# Reading a minibinder's interface with MraZ

The binder covers a surface of strands, flanked by loops and helices, on the transcriptional regulator MraZ from Actinomycetota. This surface mixes glutamates and arginines with nonpolar side chains.

Target sequence: MEDDRIGKREIMFTGEHERLLDEKGRLVLPSNFRRHLQDTAFLTKSLQAPCLMVYSSSEIEKAAARLTEQVQQKSVAADAQRRWAASITEVRTDTQGRIAVPPKLRNEISLQREAVIIGVINRAEIWAPEEWSRIEEASEGDPHESVWL

Starting minibinder, 70 residues: FFEFLKAEAYAAYKELIEHVEEADANPDGGFPFSPAEVEQRRVAARNYARARRRGKLSVSLMSYVVSLPQ

Here is the predicted structure of the unmutated complex.
Amino acid sequence: MEDDRIGKREIMFTGEHERLLDEKGRLVLPSNFRRHLQDTAFLTKSLQAPCLMVYSSSEIEKAAARLTEQVQQKSVAADAQRRWAASITEVRTDTQGRIAVPPKLRNEISLQREAVIIGVINRAEIWAPEEWSRIEEASEGDPHESVWL
Amino acid sequence: FFEFLKAEAYAAYKELIEHVEEADANPDGGFPFSPAEVEQRRVAARNYARARRRGKLSVSLMSYVVSLPQ
Repeated sequence: MEDDRIGKREIMFTGEHERLLDEKGRLVLPSNFRRHLQDTAFLTKSLQAPCLMVYSSSEIEKAAARLTEQVQQKSVAADAQRRWAASITEVRTDTQGRIAVPPKLRNEISLQREAVIIGVINRAEIWAPEEWSRIEEASEGDPHESVWL
Repeated sequence: FFEFLKAEAYAAYKELIEHVEEADANPDGGFPFSPAEVEQRRVAARNYARARRRGKLSVSLMSYVVSLPQ
């Protein structure tokens, strides 16, 4: 008997996961990420880093709520909310747990055959390996930032 | 010699990833590796990938990756 009361809180997006895209730009999500995402993921291009963000339905809803509050407080323009919402790409997992990353998004982060999926607690990120290596090098001088596995 | 071993290790590394992907695609089993063997391959692939990105591949790591059963 599974203990589902704790499973959702214990299934966070964590770790580093090497992947290979197939010829159709699909990659297999880690199985524990799929439980958190269920059948649907929301892809966005990060505005601050050369990666794709991967949100669950619940986490994209939380992000949308925070953005709505910022618009009400006038710290973000309403047109930014409209553009952000319009830019979200919904993808579904297939029967083998793969998501297809659209060609436009792959080009925007220089993604080819190899990818690294990074868990960032409430979301996942998809990186080209060369871009991820630059992040790793920046953090190697601080061992407290490493995840010990 | 060293460049040759790198090519063999990279090919083996891709096979390790494919086995990990197969396990993730089939969480209820139905493939030749036990959970312990999958975890061994996951750790090996991650260690190889990190070392390769950092320019720190060693002969011992590359040989280990090549030696894992497929």

Nothing here is measured: structures and binding effects are all computational predictions. Each variant mutates the baseline, meaning the best binder so far, and is compared with it.

## 1. Positions 14 and 52

Q: What do p.Lys14Ile in helix 1 and p.Arg52Lys in helix 2 do?

A: The variant ranks far worse. In the baseline, Lys14 rests against target Leu20 and Arg52 forms a salt bridge with target Glu114. The shorter replacements may not reach these partners, but the model cannot place the variant reliably.

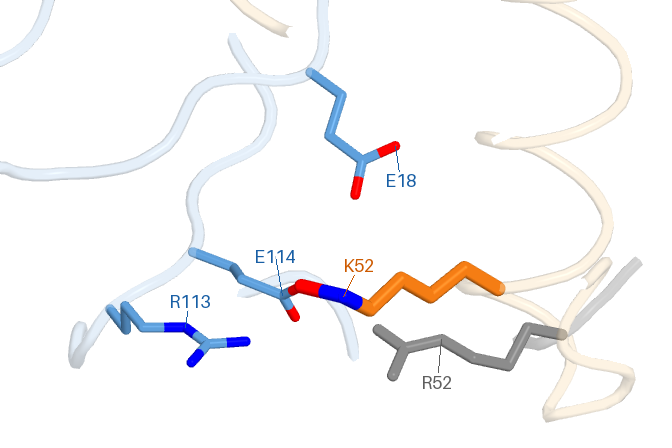
The p.Arg52Lys site, with the old side chain gray, the new one orange, and target Glu18, Arg113 and Glu114 blue. Throughout, dashed lines are the polar contacts of just the one model drawn; the text follows the consensus of the predictions, so the two can differ.

## 2. Positions 24 and 53

Q: How do the neutral amides of p.Asp24Asn and p.Arg53Gln fare?

A: They are predicted to weaken binding greatly. Binder Asp24 (helix 1) pairs with target Arg19 and hydrogen-bonds to target Ser31, while binder Arg53 (helix 2) bridges target Glu16 and Glu136. No dependable pose emerges, plausibly because amides cannot form salt bridges.

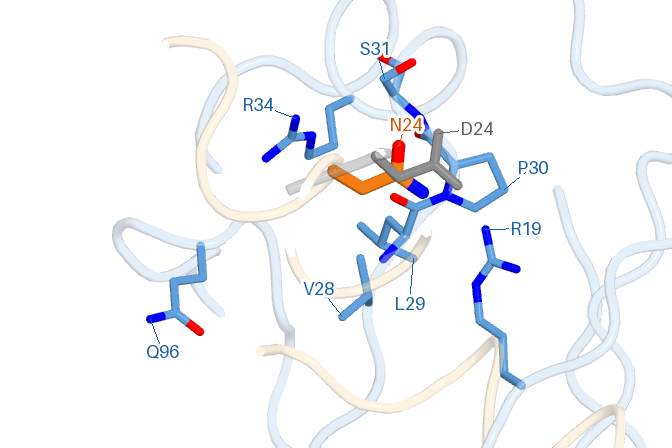
The p.Asp24Asn mutation overlaid on the baseline pose, near target Arg19, Ser31 and Arg34.

## 3. Positions 20, 21 and 46

Q: What happens with the aromatic rings of p.Val20Trp, p.Glu21Phe and p.Arg46Tyr?

A: The predicted effect is strongly negative. On helix 1, Val20 grazes target Arg19 and Glu21 hydrogen-bonds to the target's Leu20 backbone. On helix 2, Arg46 lies against target Glu16 and Glu18. The rings may crowd the interface, though their placement is uncertain.

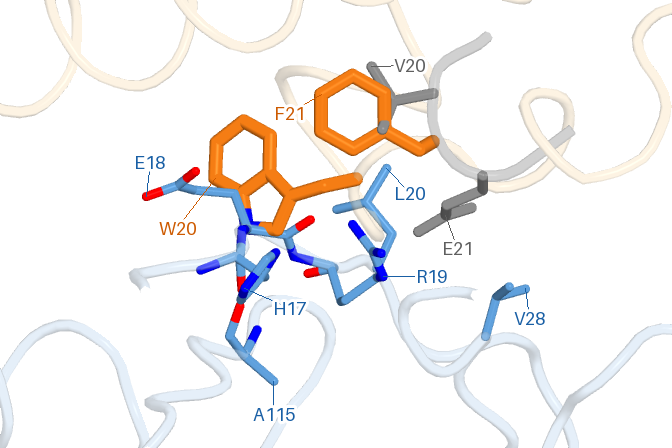
Mutations p.Glu21Phe and p.Val20Trp overlaid on the baseline pose, near target Arg19, Leu20 and Val28.

## 4. Positions 21 and 25

Q: What about p.Glu21Gln with p.Ala25Met, both in helix 1?

A: This variant ranks better and becomes the baseline. Gln21 keeps the hydrogen bond to target Leu20 and the packing against target Arg19 and Val28, so the charge appears dispensable. Met25 retains alanine's contact with target Gln96 and also reaches Val28. That nonpolar packing may help, but neither mutation is tested alone.

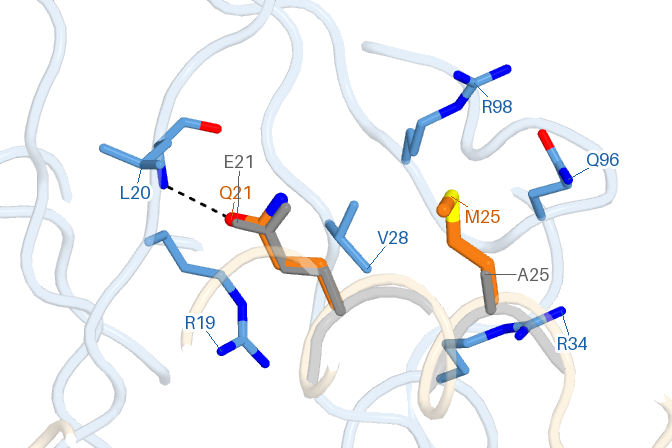
Mutations p.Glu21Gln and p.Ala25Met beside target Arg19, Leu20, Val28 and Gln96.

## 5. Positions 21 and 27

Q: Where do p.Gln21Met and the loop mutation p.Pro27Asp lead?

A: By the model, binding is much less likely, and no trustworthy arrangement results. Methionine cannot replace Gln21's hydrogen bond to target Leu20. Pro27 only brushes target Ser31 and Arg34, but its rigidity may shape the loop.

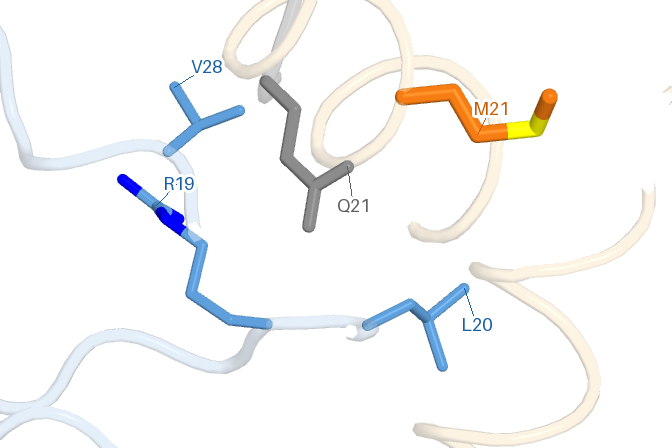
The p.Gln21Met mutation superimposed on the baseline pose, with target Arg19, Leu20 and Val28.

## 6. Positions 46 and 53

Q: How does helix 2 take the nonpolar p.Arg46Leu and p.Arg53Ile?

A: They are expected to reduce affinity sharply. Baseline Arg46 touches target Glu16, and Arg53 now pairs with target Glu16, Glu18 and Glu136. The new contacts are uncertain, but hydrocarbon side chains would leave this acidic patch short of countercharge.

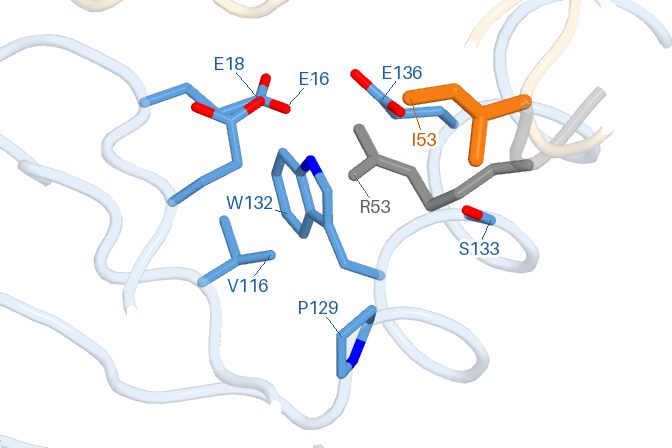
The p.Arg53Ile site among target Glu16, Glu18, Pro129 and Glu136.

## 7. Positions 25, 42 and 53

Q: What follows from p.Met25Leu, p.Arg42Phe and p.Arg53His?

A: The design ranks far worse and lacks a credible pose. Beforehand, Met25 meets target Val28 and Gln96, while Arg42 in helix 2 has no lasting partner. Histidine, short and mostly neutral, probably cannot reproduce Arg53's salt bridges.

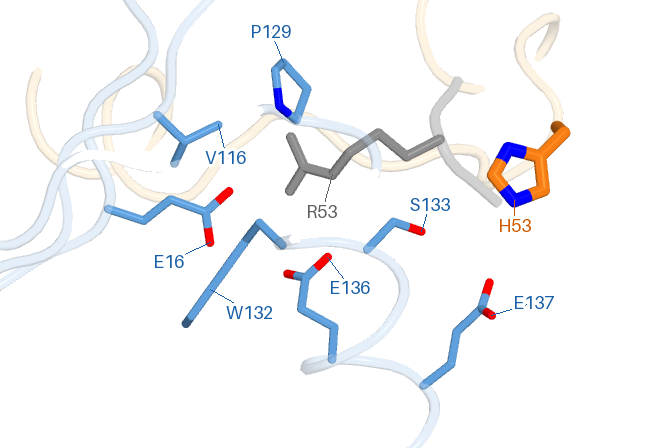
The p.Arg53His mutation overlaid on the baseline pose, near target Glu16, Ser133 and Glu136.

## 8. Positions 42 and 69

Q: What is the effect of p.Arg42Tyr with p.Pro69Val in helix 3?

A: The predicted effect is positive, and both are carried forward. Unlike the arginine, Tyr42 settles against target Glu16 and His17 and hydrogen-bonds to the Glu16 backbone. Binder Tyr13 also gains a hydrogen bond to target Glu18. Position 69 stays unengaged, making Tyr42 the likelier, though unproven, contributor.

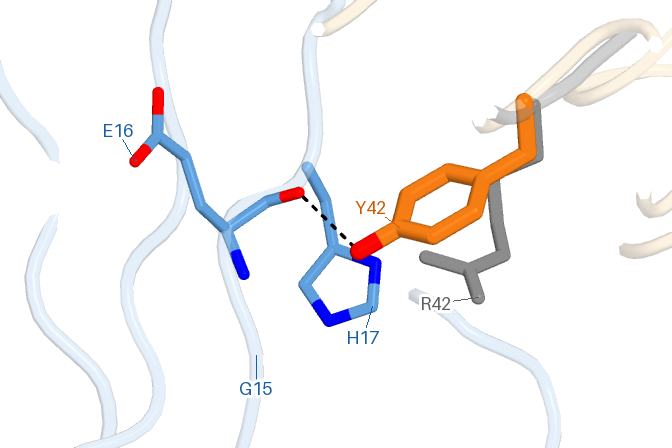
The p.Arg42Tyr site beside target Gly15, Glu16 and His17.

## 9. Positions 47, 54 and 56

Q: How do p.Asn47Asp and p.Arg54Lys in helix 2 combine with the loop's p.Lys56Glu?

A: The ranking is about unchanged, so the baseline stays. Lys54 preserves the salt bridge to target Glu140, and positions 47 and 56 have no stable partners before or after. Elsewhere, binder Arg50 gains packing against target Glu16, while binder Tyr13 loses its hydrogen bond.

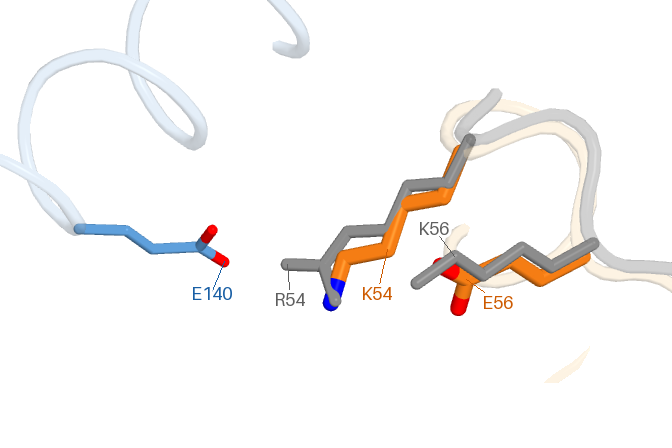
Mutations p.Arg54Lys and p.Lys56Glu, with target Glu140.

## 10. Positions 13 and 24

Q: What do p.Tyr13Ser and p.Asp24Gln do in helix 1?

A: Binding is predicted to weaken severely, with no reliable geometry. Serine may fall short of target Glu18, and glutamine lacks the charge that Asp24 offers target Arg19.

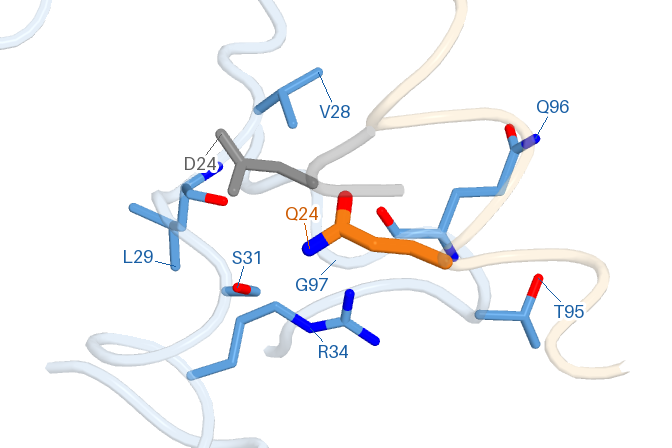
The p.Asp24Gln mutation superimposed on the baseline pose, near target Val28, Ser31 and Arg34.

## 11. Positions 18, 24 and 53

Q: And p.Glu18Ala, p.Asp24Met and p.Arg53Thr together?

A: A large drop in affinity is expected, and the binder's placement is unresolved. The binder's own Glu18, in helix 1, merely skims target Leu20, so removing the salt-bridging groups at 24 and 53 is the more plausible cause.

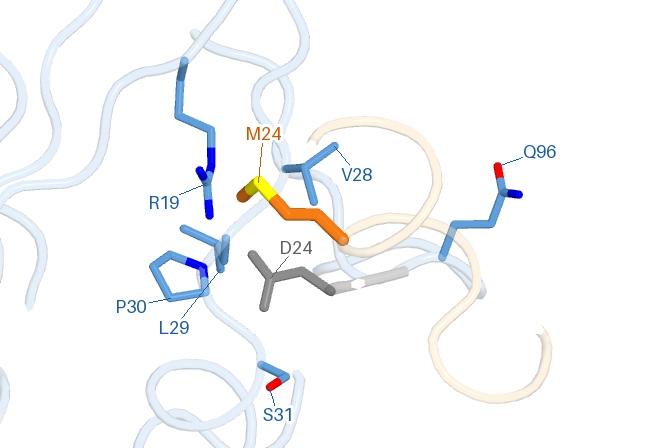
The p.Asp24Met mutation overlaid on the baseline pose, with target Arg19, Pro30 and Ser31.

## 12. Positions 24, 46 and 50

Q: How does a variant with p.Asp24Glu, p.Arg46Glu and p.Arg50Ala compare?

A: It ranks much worse. Glu24 keeps aspartate's bonds to target Arg19, Ser31 and Arg34. However, Glu46 loses contact with target Glu16, and Ala50 gives up salt bridges to target Glu16 and Glu136. The binder shifts, breaking its Tyr10 and Tyr42 hydrogen bonds while its Tyr48 finds target Glu114. A less positive helix 2 probably suits the acidic patch poorly.

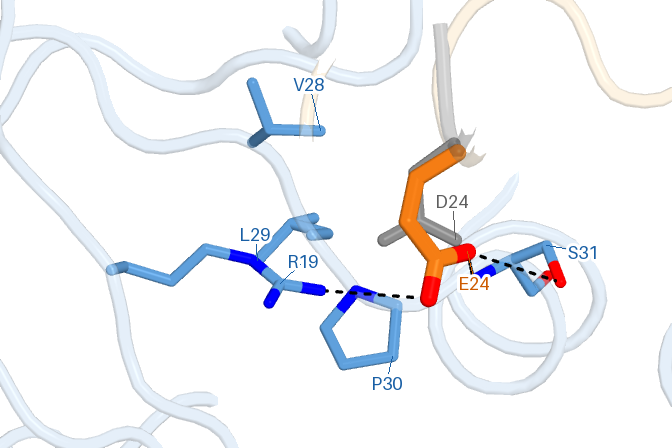
The p.Asp24Glu site beside target Arg19, Pro30 and Ser31.

## 13. Positions 10, 13 and 53

Q: What comes of p.Tyr10Lys, p.Tyr13Lys and p.Arg53Ser?

A: The model finds this variant far less likely to bind. The original helix 1 tyrosines hydrogen-bond to target Glu114 and Glu18, respectively. Lysines could in principle pair with those acids, but no convincing pose forms, perhaps because serine cannot stand in for Arg53.

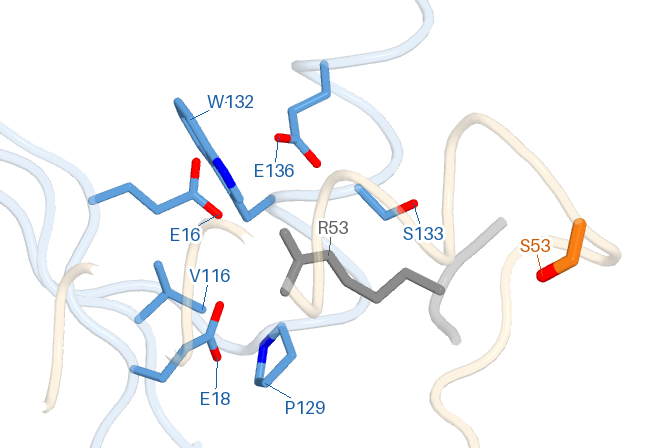
The p.Arg53Ser mutation overlaid on the baseline pose, among target Glu16, Glu18 and Glu136.

## 14. Positions 24, 27 and 52

Q: Where do p.Asp24Gln, p.Pro27His and p.Arg52Ala rank?

A: Far worse than the baseline. The binder adopts a different pose, where Gln24 touches target Arg19 and Val28 without aspartate's salt bridge or its bonds to target Ser31. His27 has no stable partner, and Ala52 loses the bridge to target Glu114. The missing charge pairs may explain the rearrangement.

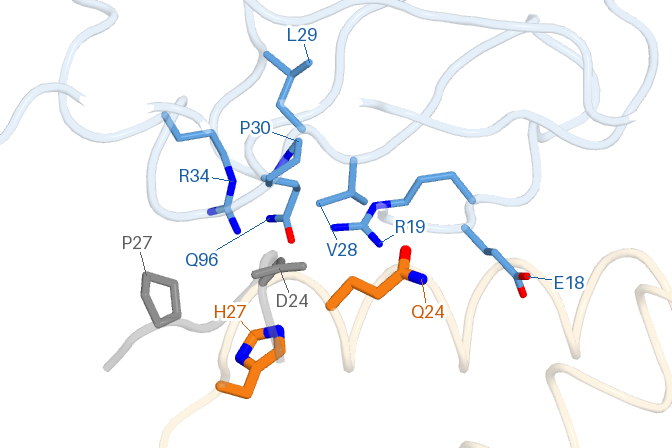
Mutations p.Asp24Gln and p.Pro27His, with target Arg19, Val28 and Arg34.

## 15. Positions 18 and 53

Q: What happens with p.Glu18Gln and p.Arg53Lys?

A: The predicted effect is heavily negative. Binder Gln18 loses a faint contact with target Leu20. Lys53 lies against target Glu130 and makes none of arginine's salt bridges. The pose shifts, costing binder Tyr10 and Tyr42 their hydrogen bonds, although binder Tyr48 and Arg52 gain contacts. Charge alone seems insufficient at 53, where arginine's broad guanidinium group can span neighbouring acids.

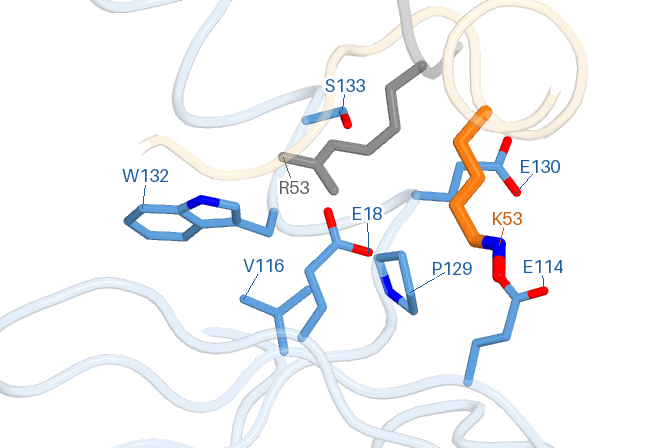
The p.Arg53Lys site near target Glu18, Pro129, Glu130 and Ser133.

## 16. Positions 31, 54 and 59

Q: What about p.Phe31Ile in a loop, p.Arg54Lys in helix 2 and p.Val59Glu in helix 3?

A: Together they are predicted to strengthen binding, and all are kept. Positions 31 and 59 have no persistent target contact before or after. Lys54 loses the bridge to target Glu140, and binder Tyr13 loses its bond to target Glu18. The contacts do not explain this gain.

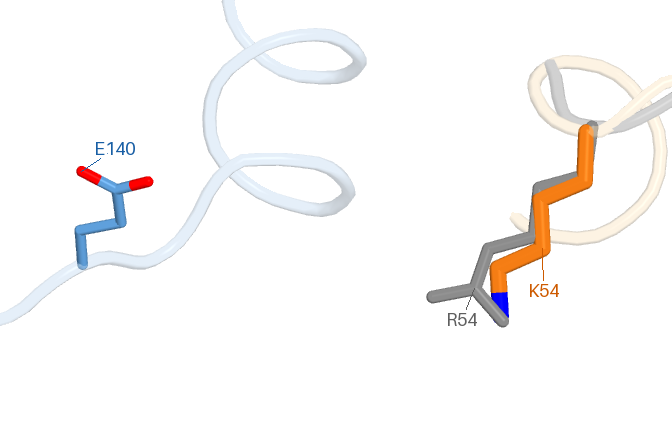
The p.Arg54Lys site, with target Glu140.

## The resulting design

Variant 16 is the overall best and ranks far better than the start, with a confidently predicted interface. It carries p.Glu21Gln, p.Ala25Met, p.Phe31Ile, p.Arg42Tyr, p.Arg54Lys, p.Val59Glu and p.Pro69Val.

Final sequence: FFEFLKAEAYAAYKELIEHVQEADMNPDGGIPFSPAEVEQRYVAARNYARARRKGKLSESLMSYVVSLVQ

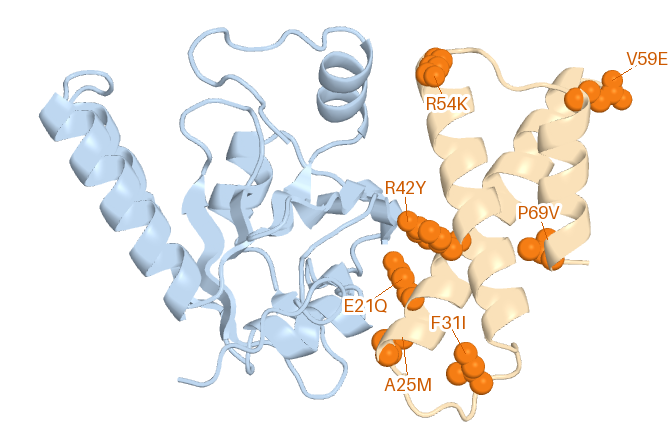
The final complex, with the target pale blue, the binder pale orange and side chains that differ from the start as orange spheres.

## What MraZ wants from a binder

On helix 1, the predictions favor aspartate at 24, facing target Arg19 and Ser31, and a hydrogen-bonding residue such as glutamine at 21. Beside these, binder Met25 and Ile17 supply nonpolar packing against target Val28 and Leu20, respectively, and binder Tyr10 bonds to target Glu114.

On helix 2, they favor arginines facing the target's acids: Arg53 toward Glu16, Glu18 and Glu136, Arg46 and Arg50 toward Glu16, and Arg52 toward Glu114. Tyrosine at 42 adds a hydrogen bond to the target's backbone.

The predictions argue against replacing binder Asp24 or Arg53, even with similar residues, against stripping positive charge from the binding face of helix 2, and against nonpolar side chains at 21. Every variant combines mutations, so these preferences for individual positions remain inferences.